The target was UPF0102 protein A2731_02300 from Candidatus Buchananbacteria.

Target sequence: MSNNKKIGKSGERIAKWYFKNRGYQILETNYHTRQGEIDIICKKDMELVFVEVKTRTSTSFGYPEQAINEQKQKHLAEAIEKFVSEYQGQIELIRIDAICIQLNSHGKASIKHFENIIQDTNHNDFEN

Starting nanobody (numbered sequentially along the chain): EVQLVESGGGLVQAGGSLRLSCVASGITLSSPYQAWYRQPPGNERDWVATIYRDKPFYADSVKGRFTVSRDNAKNTLYLQMNSLEPEDTATYYCWDLASFIWGQGTLVTVSS

In silico complex, binder last:
Amino acid sequence: MSNNKKIGKSGERIAKWYFKNRGYQILETNYHTRQGEIDIICKKDMELVFVEVKTRTSTSFGYPEQAINEQKQKHLAEAIEKFVSEYQGQIELIRIDAICIQLNSHGKASIKHFENIIQDTNHNDFEN
Amino acid sequence: EVQLVESGGGLVQAGGSLRLSCVASGITLSSPYQAWYRQPPGNERDWVATIYRDKPFYADSVKGRFTVSRDNAKNTLYLQMNSLEPEDTATYYCWDLASFIWGQGTLVTVSS
């Protein structure tokens, strides 16, 4: 019987494989700062991508909410800025993505990749 | 408290020029990464230009026509837009890595 830590490590391994297979170079995993942690940092050409990995084994409907609360956004911003300030390569575009991985009881993985998940919390849409 | 305010938009005929400004308050534009985006009517926000450690980068559609720059003394990011085309019509937004906040944008309309 897998525990939550073993399940989380499997999800992160799958996420790394997912991005490698799409031509991304993995720069860091589990990048730690005093304020926060980034699960995967990768790049393709001059596009730098910061990835939040979510793993679950539930058969429940739906995927986790991709939105990041305001406190988590601040910690993420600080960690990203620290990495970028030390990064020696060229950057045209920064993305923050989420990747959701659902493991079923037969060992199969379902992968859902959400690009550019940062939302403007102070903006309204025309639909409002 | 932290604010990015875009200005300088307006109506201009094709072939014309505009200079957009993005003034930051409550934060210093000291992070190494700032960018301009635009949102054409009815479409998603698209990347336009980046200034990264004082080196500019541009989307292919604006290369050679637009110039991004930053004045640290005025805490202001600029976008000089020359040879404007109707396809450049959009609301323009600036973005700074440290703030994670978008401003309200400034509308640019290019008539043929």

All structures were computed, and every statement about binding rests on a prediction for the modelled interface rather than a measurement.

## Mutant 1

The starting nanobody, the first template, received Tyr52→Leu and Phe57→Leu in CDR2. Tyr52 had contacted target Gln90 and Ile91 and hydrogen-bonded to the Gly89 backbone; Phe57 had touched target Met46, Gln90 and Glu92. Predicted affinity decreased sharply relative to the template. No reliable pose emerged, perhaps because leucines could not replace two broad rings against this loop.

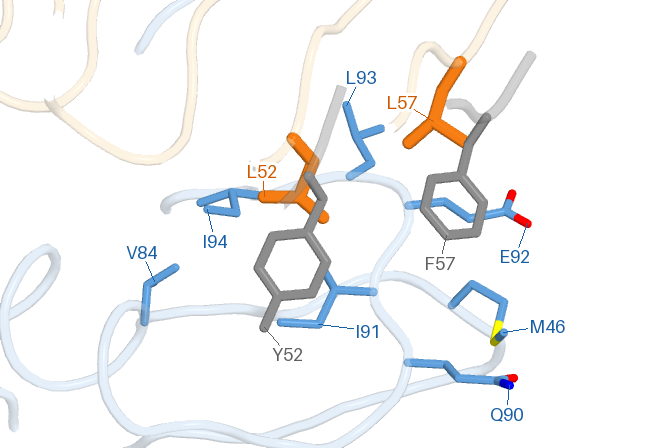
Tyr52→Leu and Phe57→Leu near target Met46 and Gln90–Glu92, with old side chains gray, new ones orange and target residues blue. Each close-up shows one of several predicted models, with close polar atoms joined by dashes; some don't hold up in repeat predictions, and the text doesn't count them.

## Mutant 2

Tyr52→Trp was paired with Phe100→Gln in CDR3, where Phe100 had rested on target Ala77, Ile80, Ile96 and Ile118. Computationally, this mutant bound far less favorably than the template. Its placement was uncertain; a polar amide plausibly suited that hydrophobic patch poorly.

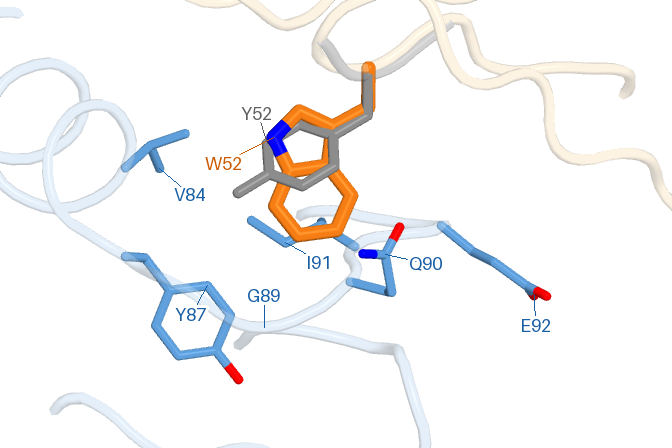
Tyr52→Trp, overlaid on the template's pose, near target Gly89–Ile91.

## Mutant 3

Tyr33→Leu in CDR1 accompanied Phe100→Asn. Tyr33 had lain along target Ile91–Ile94, hydrogen-bonding to the backbone of Glu92 and Ile94. Predicted affinity was greatly diminished versus the template, with no dependable pose. Leucine lacks tyrosine's hydroxyl and asparagine offers little nonpolar surface, so either could have been responsible.

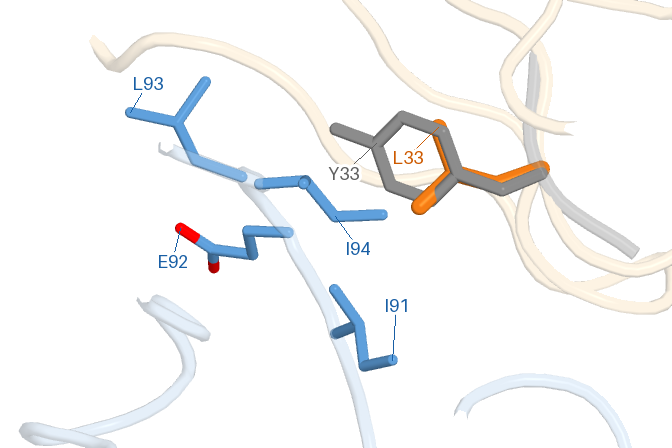
Tyr33→Leu, overlaid on the template's pose, beside target Ile91–Ile94.

## Mutant 4

Tyr52→Arg, Leu97→Phe and Phe100→Leu were combined. Leu97, in CDR3, had touched target Val84 and Ile94, while the two rings had met the target's loop and hydrophobic patch, respectively. Relative to the template, modelled binding deteriorated severely. Without a credible pose, the added charge could not be separated from the reshaped hydrophobic side chains.

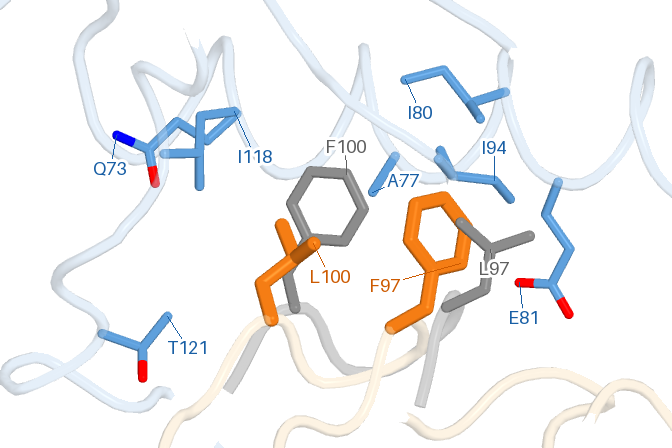
Phe100→Leu and Leu97→Phe near target Ala77, Ile80, Ile94 and Ile118.

## Mutant 5

Ser31→Asp and Pro32→Asp replaced CDR1 residues that had only grazed target Glu81 and Val84, respectively. Predicted binding was down against the template. No pose was well defined, but two carboxylates near target Glu81 may have been repelled.

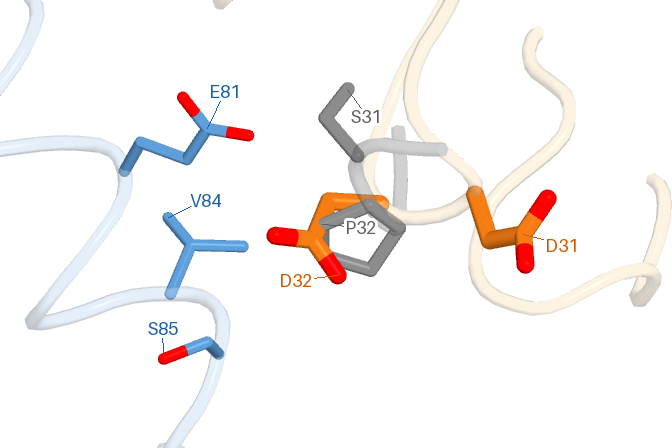
Ser31→Asp and Pro32→Asp near target Glu81, Val84 and Ser85.

## Mutant 6

Tyr52→Phe removed the hydroxyl beside target Gly89, while Leu97→Ile and Phe100→Met altered the residues facing target Val84 and Ile80, respectively. With these substitutions, the binder was expected to bind better, and it became the template.

Phe52 lost the hydrogen bond but touched target Val84, Gln90 and Ile91. Ile97 added target Ile80 and Glu81 to its contacts. Met100 lay against target Leu76, Ala77, Ile96 and Ile118, and its backbone hydrogen-bonded to Gln73. Binder Tyr37 lost contact with target Leu93. Flexible methionine may have fitted the patch better, although no substitution was tested alone.

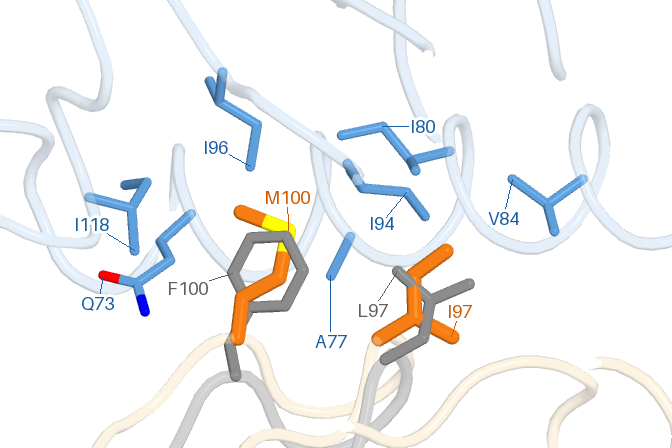
Phe100→Met and Leu97→Ile near target Gln73, Ala77, Ile80, Val84 and Ile96.

## Mutant 7

Thr50→Ile, Ile97→Leu and Ser99→Phe came next. Thr50, in CDR2, had touched target Glu92 and hydrogen-bonded to its backbone; Ile97 had bridged the target's helix and strand; Ser99 had no stable partner. Predicted affinity fell steeply from that of the template, and no reliable pose was found. Losing the hydroxyl at 50 or adding bulk at 99 could have been the cause.

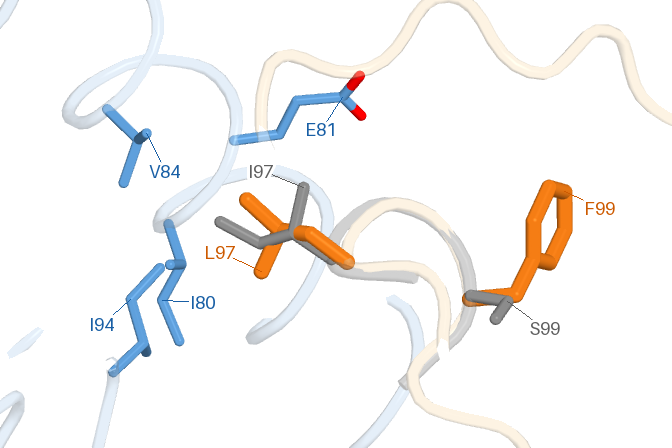
Ile97→Leu and Ser99→Phe near target Ile80, Glu81, Val84 and Ile94.

## Mutant 8

Thr50→Ser, beside target Glu92, was joined by Ile97→Leu, facing target Ile80, Glu81, Val84 and Ile94. Computationally, this mutant bound more favorably than the template and replaced it.

Ser50 kept the backbone hydrogen bond with less bulk, and Leu97 retained its position's contacts except Glu81. Binder Phe57 gained target Ile91, while Ser31 and Met100 lost target Glu81 and Ile118, respectively. Since mutant 7 also carried Leu97, its decline probably arose from Ile50 or Phe99.

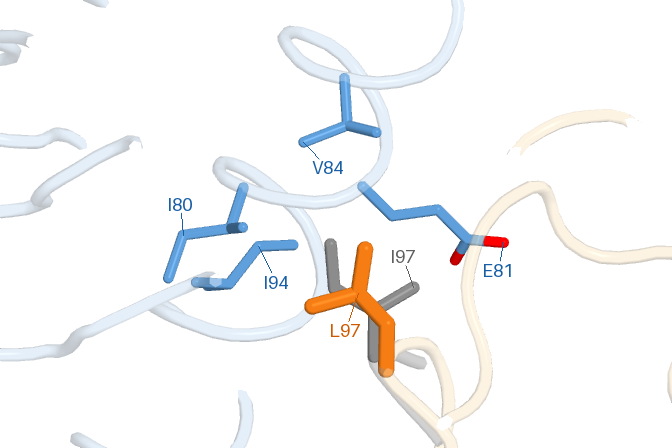
Ile97→Leu near target Ile80, Glu81, Val84 and Ile94.

## Mutant 9

Phe52→Trp and Lys55→Gln were made in CDR2. Phe52 had contacted target Val84, Gln90 and Ile91, whereas Lys55 had merely brushed Gln90. Predicted affinity was essentially retained, and the template was kept. Trp52 preserved those contacts and hydrogen-bonded to the target Gly89 backbone; Gln55 remained peripheral. This apparent tolerance of tryptophan pointed to Gln100 as the likelier problem in mutant 2.

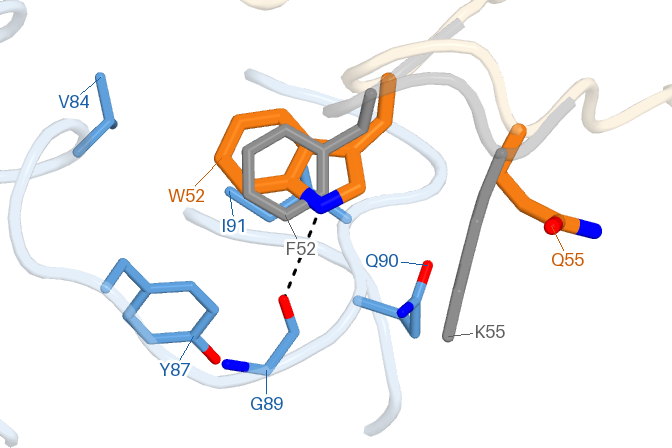
Phe52→Trp and Lys55→Gln near target Val84 and Gly89–Ile91.

## Mutant 10

Tyr33→Phe, Phe52→Trp and Phe57→His changed three rings lining target Gln90–Ile94. Tyr33 had hydrogen-bonded to the target Glu92 backbone, and Phe57 had also reached target Met46. Relative to the template, modelled binding deteriorated. Phe33 kept its packing but lost the hydrogen bond, and His57 touched only Glu92. These losses seemingly outweighed Trp52's new contacts with target Tyr87 and Gly89.

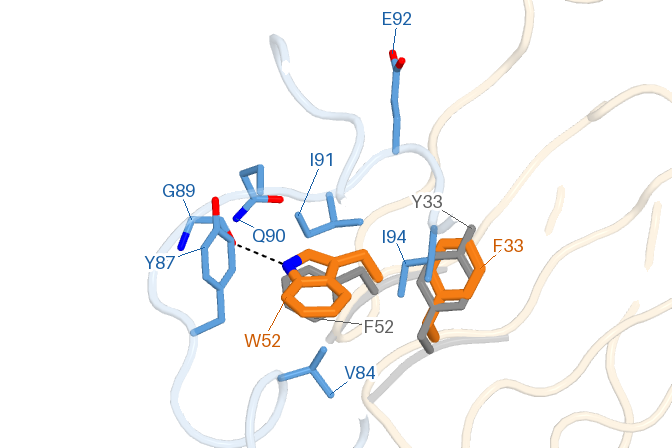
Phe52→Trp and Tyr33→Phe near target Tyr87, Gly89, Glu92 and Ile94.

## Mutant 11

Ser50→Ile and Phe57→Lys, both beside target Glu92, accompanied Arg53→Ala. Arg53 had hydrogen-bonded to the backbone of target Val84, Ser85 and Tyr87, at the end of a helix. Predicted binding was far down against the template. Ala53 made no lasting contact, Ile50 touched Glu92 without a hydrogen bond, and Lys57 bonded to target Gln90 but lost Met46 and Ile91. Forfeiting several backbone hydrogen bonds probably contributed.

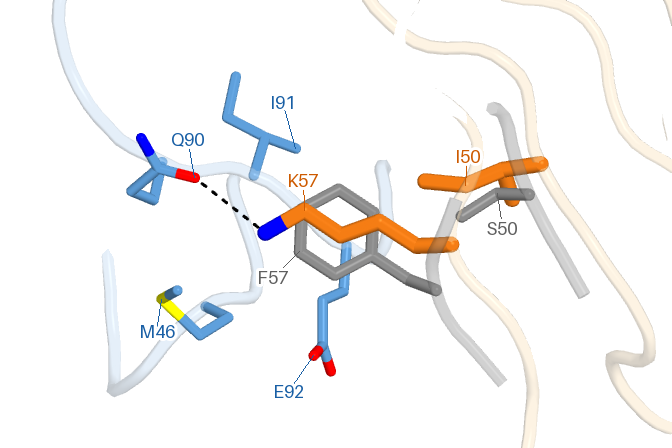
Phe57→Lys and Ser50→Ile near target Met46 and Gln90–Glu92.

## Mutant 12

Ser50→Arg and Arg53→Gly replaced two partners of the target backbone, and Leu97→Arg put a charge against target Ile80, Val84 and Ile94. With these substitutions, the binder was expected to bind worse than the template. It adopted a different pose: Arg50 formed a salt bridge with target Asp120, Gly53 skimmed Glu81, and Arg97 contacted Gln73, Lys74 and the Glu70 backbone. The new polar contacts apparently did not compensate for those abandoned.

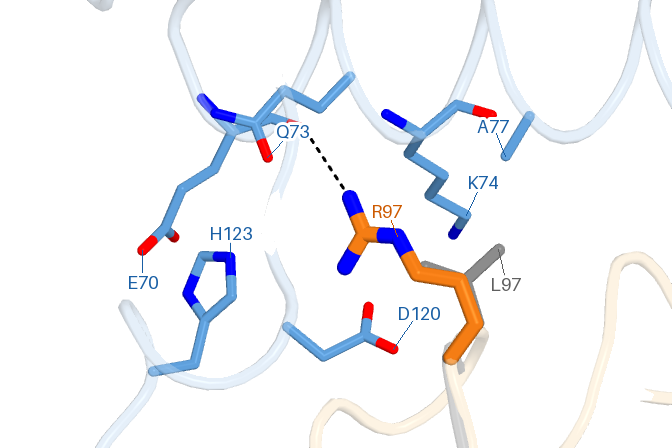
Leu97→Arg, with the template overlaid on the mutant's pose, near target Glu70, Gln73 and Lys74.

## Mutant 13

Tyr33→Gly and Arg53→Gly removed side chains that had bonded to the target backbone, while Leu97→Phe enlarged the residue facing target Ile80, Val84 and Ile94. Predicted affinity dropped markedly below the template's. No trustworthy pose remained, plausibly because two anchors were lost at once.

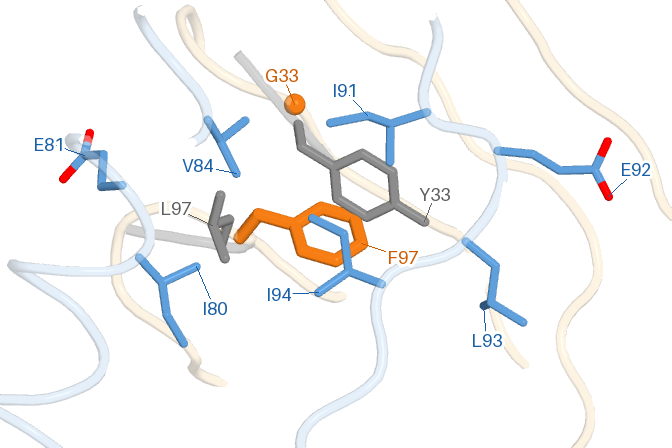
Leu97→Phe and Tyr33→Gly, overlaid on the template's pose, near target Ile80, Val84 and Ile91–Ile94.

## Mutant 14

Tyr33→Phe and Phe52→Trp, whose original rings had both touched target Ile91, were tried with Phe57 intact. Computationally, this mutant bound much less favorably than the template. Phe33 lost Ile91 and the hydrogen bond to target Glu92, and Trp52 touched only target Val84 and Ile91. As mutant 9 had tolerated Trp52, the missing Tyr33 hydroxyl was the likelier cause. The contacts did not clearly explain why the drop exceeded that of mutant 10.

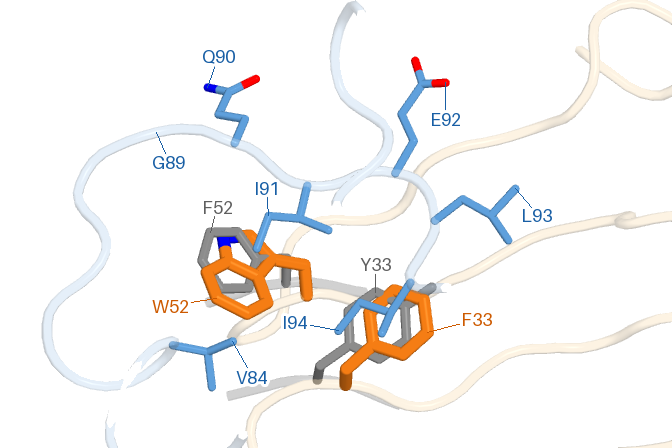
Tyr33→Phe and Phe52→Trp near target Val84 and Gly89–Ile94.

## Mutant 15

Ser50→Phe and Arg53→Leu placed hydrophobic side chains where the template had hydrogen-bonded to target Glu92 and to Val84, Ser85 and Tyr87, respectively. Predicted affinity was greatly diminished, and the pose was unresolved. Neither side chain can form those bonds, and phenylalanine may also have been too large.

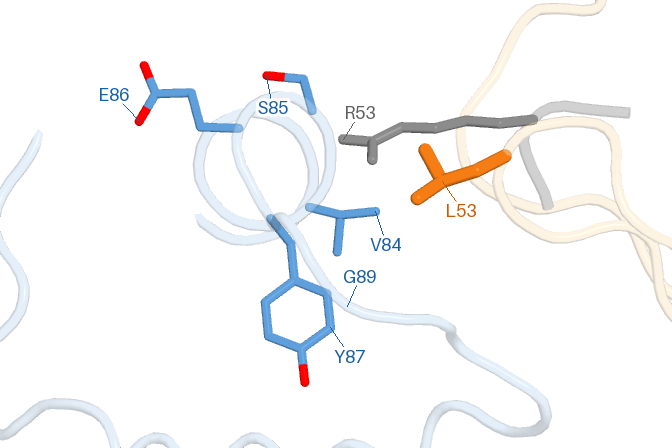
Arg53→Leu, overlaid on the template's pose, near target Val84–Tyr87.

## Mutant 16

Ser31→Pro and Pro32→Asn were made in CDR1, where Ser31 had no persistent contact and Pro32 had rested on target Val84. Relative to the template, modelled binding improved, and both substitutions were carried forward.

Asn32 kept the Val84 contact and hydrogen-bonded to target Glu81, as did binder Ser30; Pro31 only grazed that glutamate. Binder Trp95 and Leu97 gained target Ile96 and Glu81, respectively, while Phe52 lost Val84. Neutral donors probably suited Glu81 better than the aspartates of mutant 5, and the relocated proline may have helped orient them.

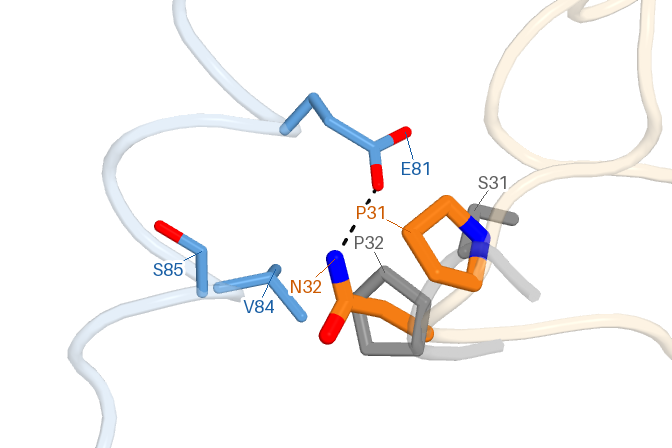
Pro32→Asn and Ser31→Pro near target Glu81, Val84 and Ser85.

## Overall design and target preferences

Mutant 16 was the best design, with a confidently modelled interface and far better predicted binding than the starting nanobody. It carried Ser31→Pro, Pro32→Asn, Thr50→Ser, Tyr52→Phe and Phe100→Met.

Final sequence: EVQLVESGGGLVQAGGSLRLSCVASGITLSPNYQAWYRQPPGNERDWVASIFRDKPFYADSVKGRFTVSRDNAKNTLYLQMNSLEPEDTATYYCWDLASMIWGQGTLVTVSS

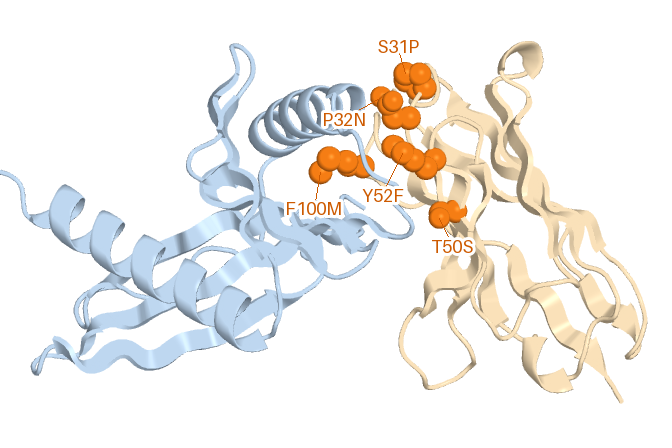
The final complex, with the target pale blue, the binder pale orange and side chains that differ from the start as orange spheres.

The predictions favored hydrogen bonds to exposed target backbone: from binder Tyr33 to Glu92 and Ile94, from a small Ser50 to Glu92, and from Arg53 to the helix end at Val84–Tyr87. They also favored aromatic rings at binder positions 52 and 57 against the target's Gln90–Glu92 loop, and neutral donors at 30 and 32 for target Glu81. The hydrophobic surface around target Leu76, Ala77, Ile80, Val84, Ile94 and Ile96 was best served by leucine or isoleucine at binder position 97 and methionine at 100.

Although substitutions were always tested in combination, the predictions argued against losing the Tyr33 hydroxyl or Arg53, enlarging residue 50, replacing Phe57, placing phenylalanine at 97 or polar residues at 97 or 100, and bringing acidic side chains near target Glu81.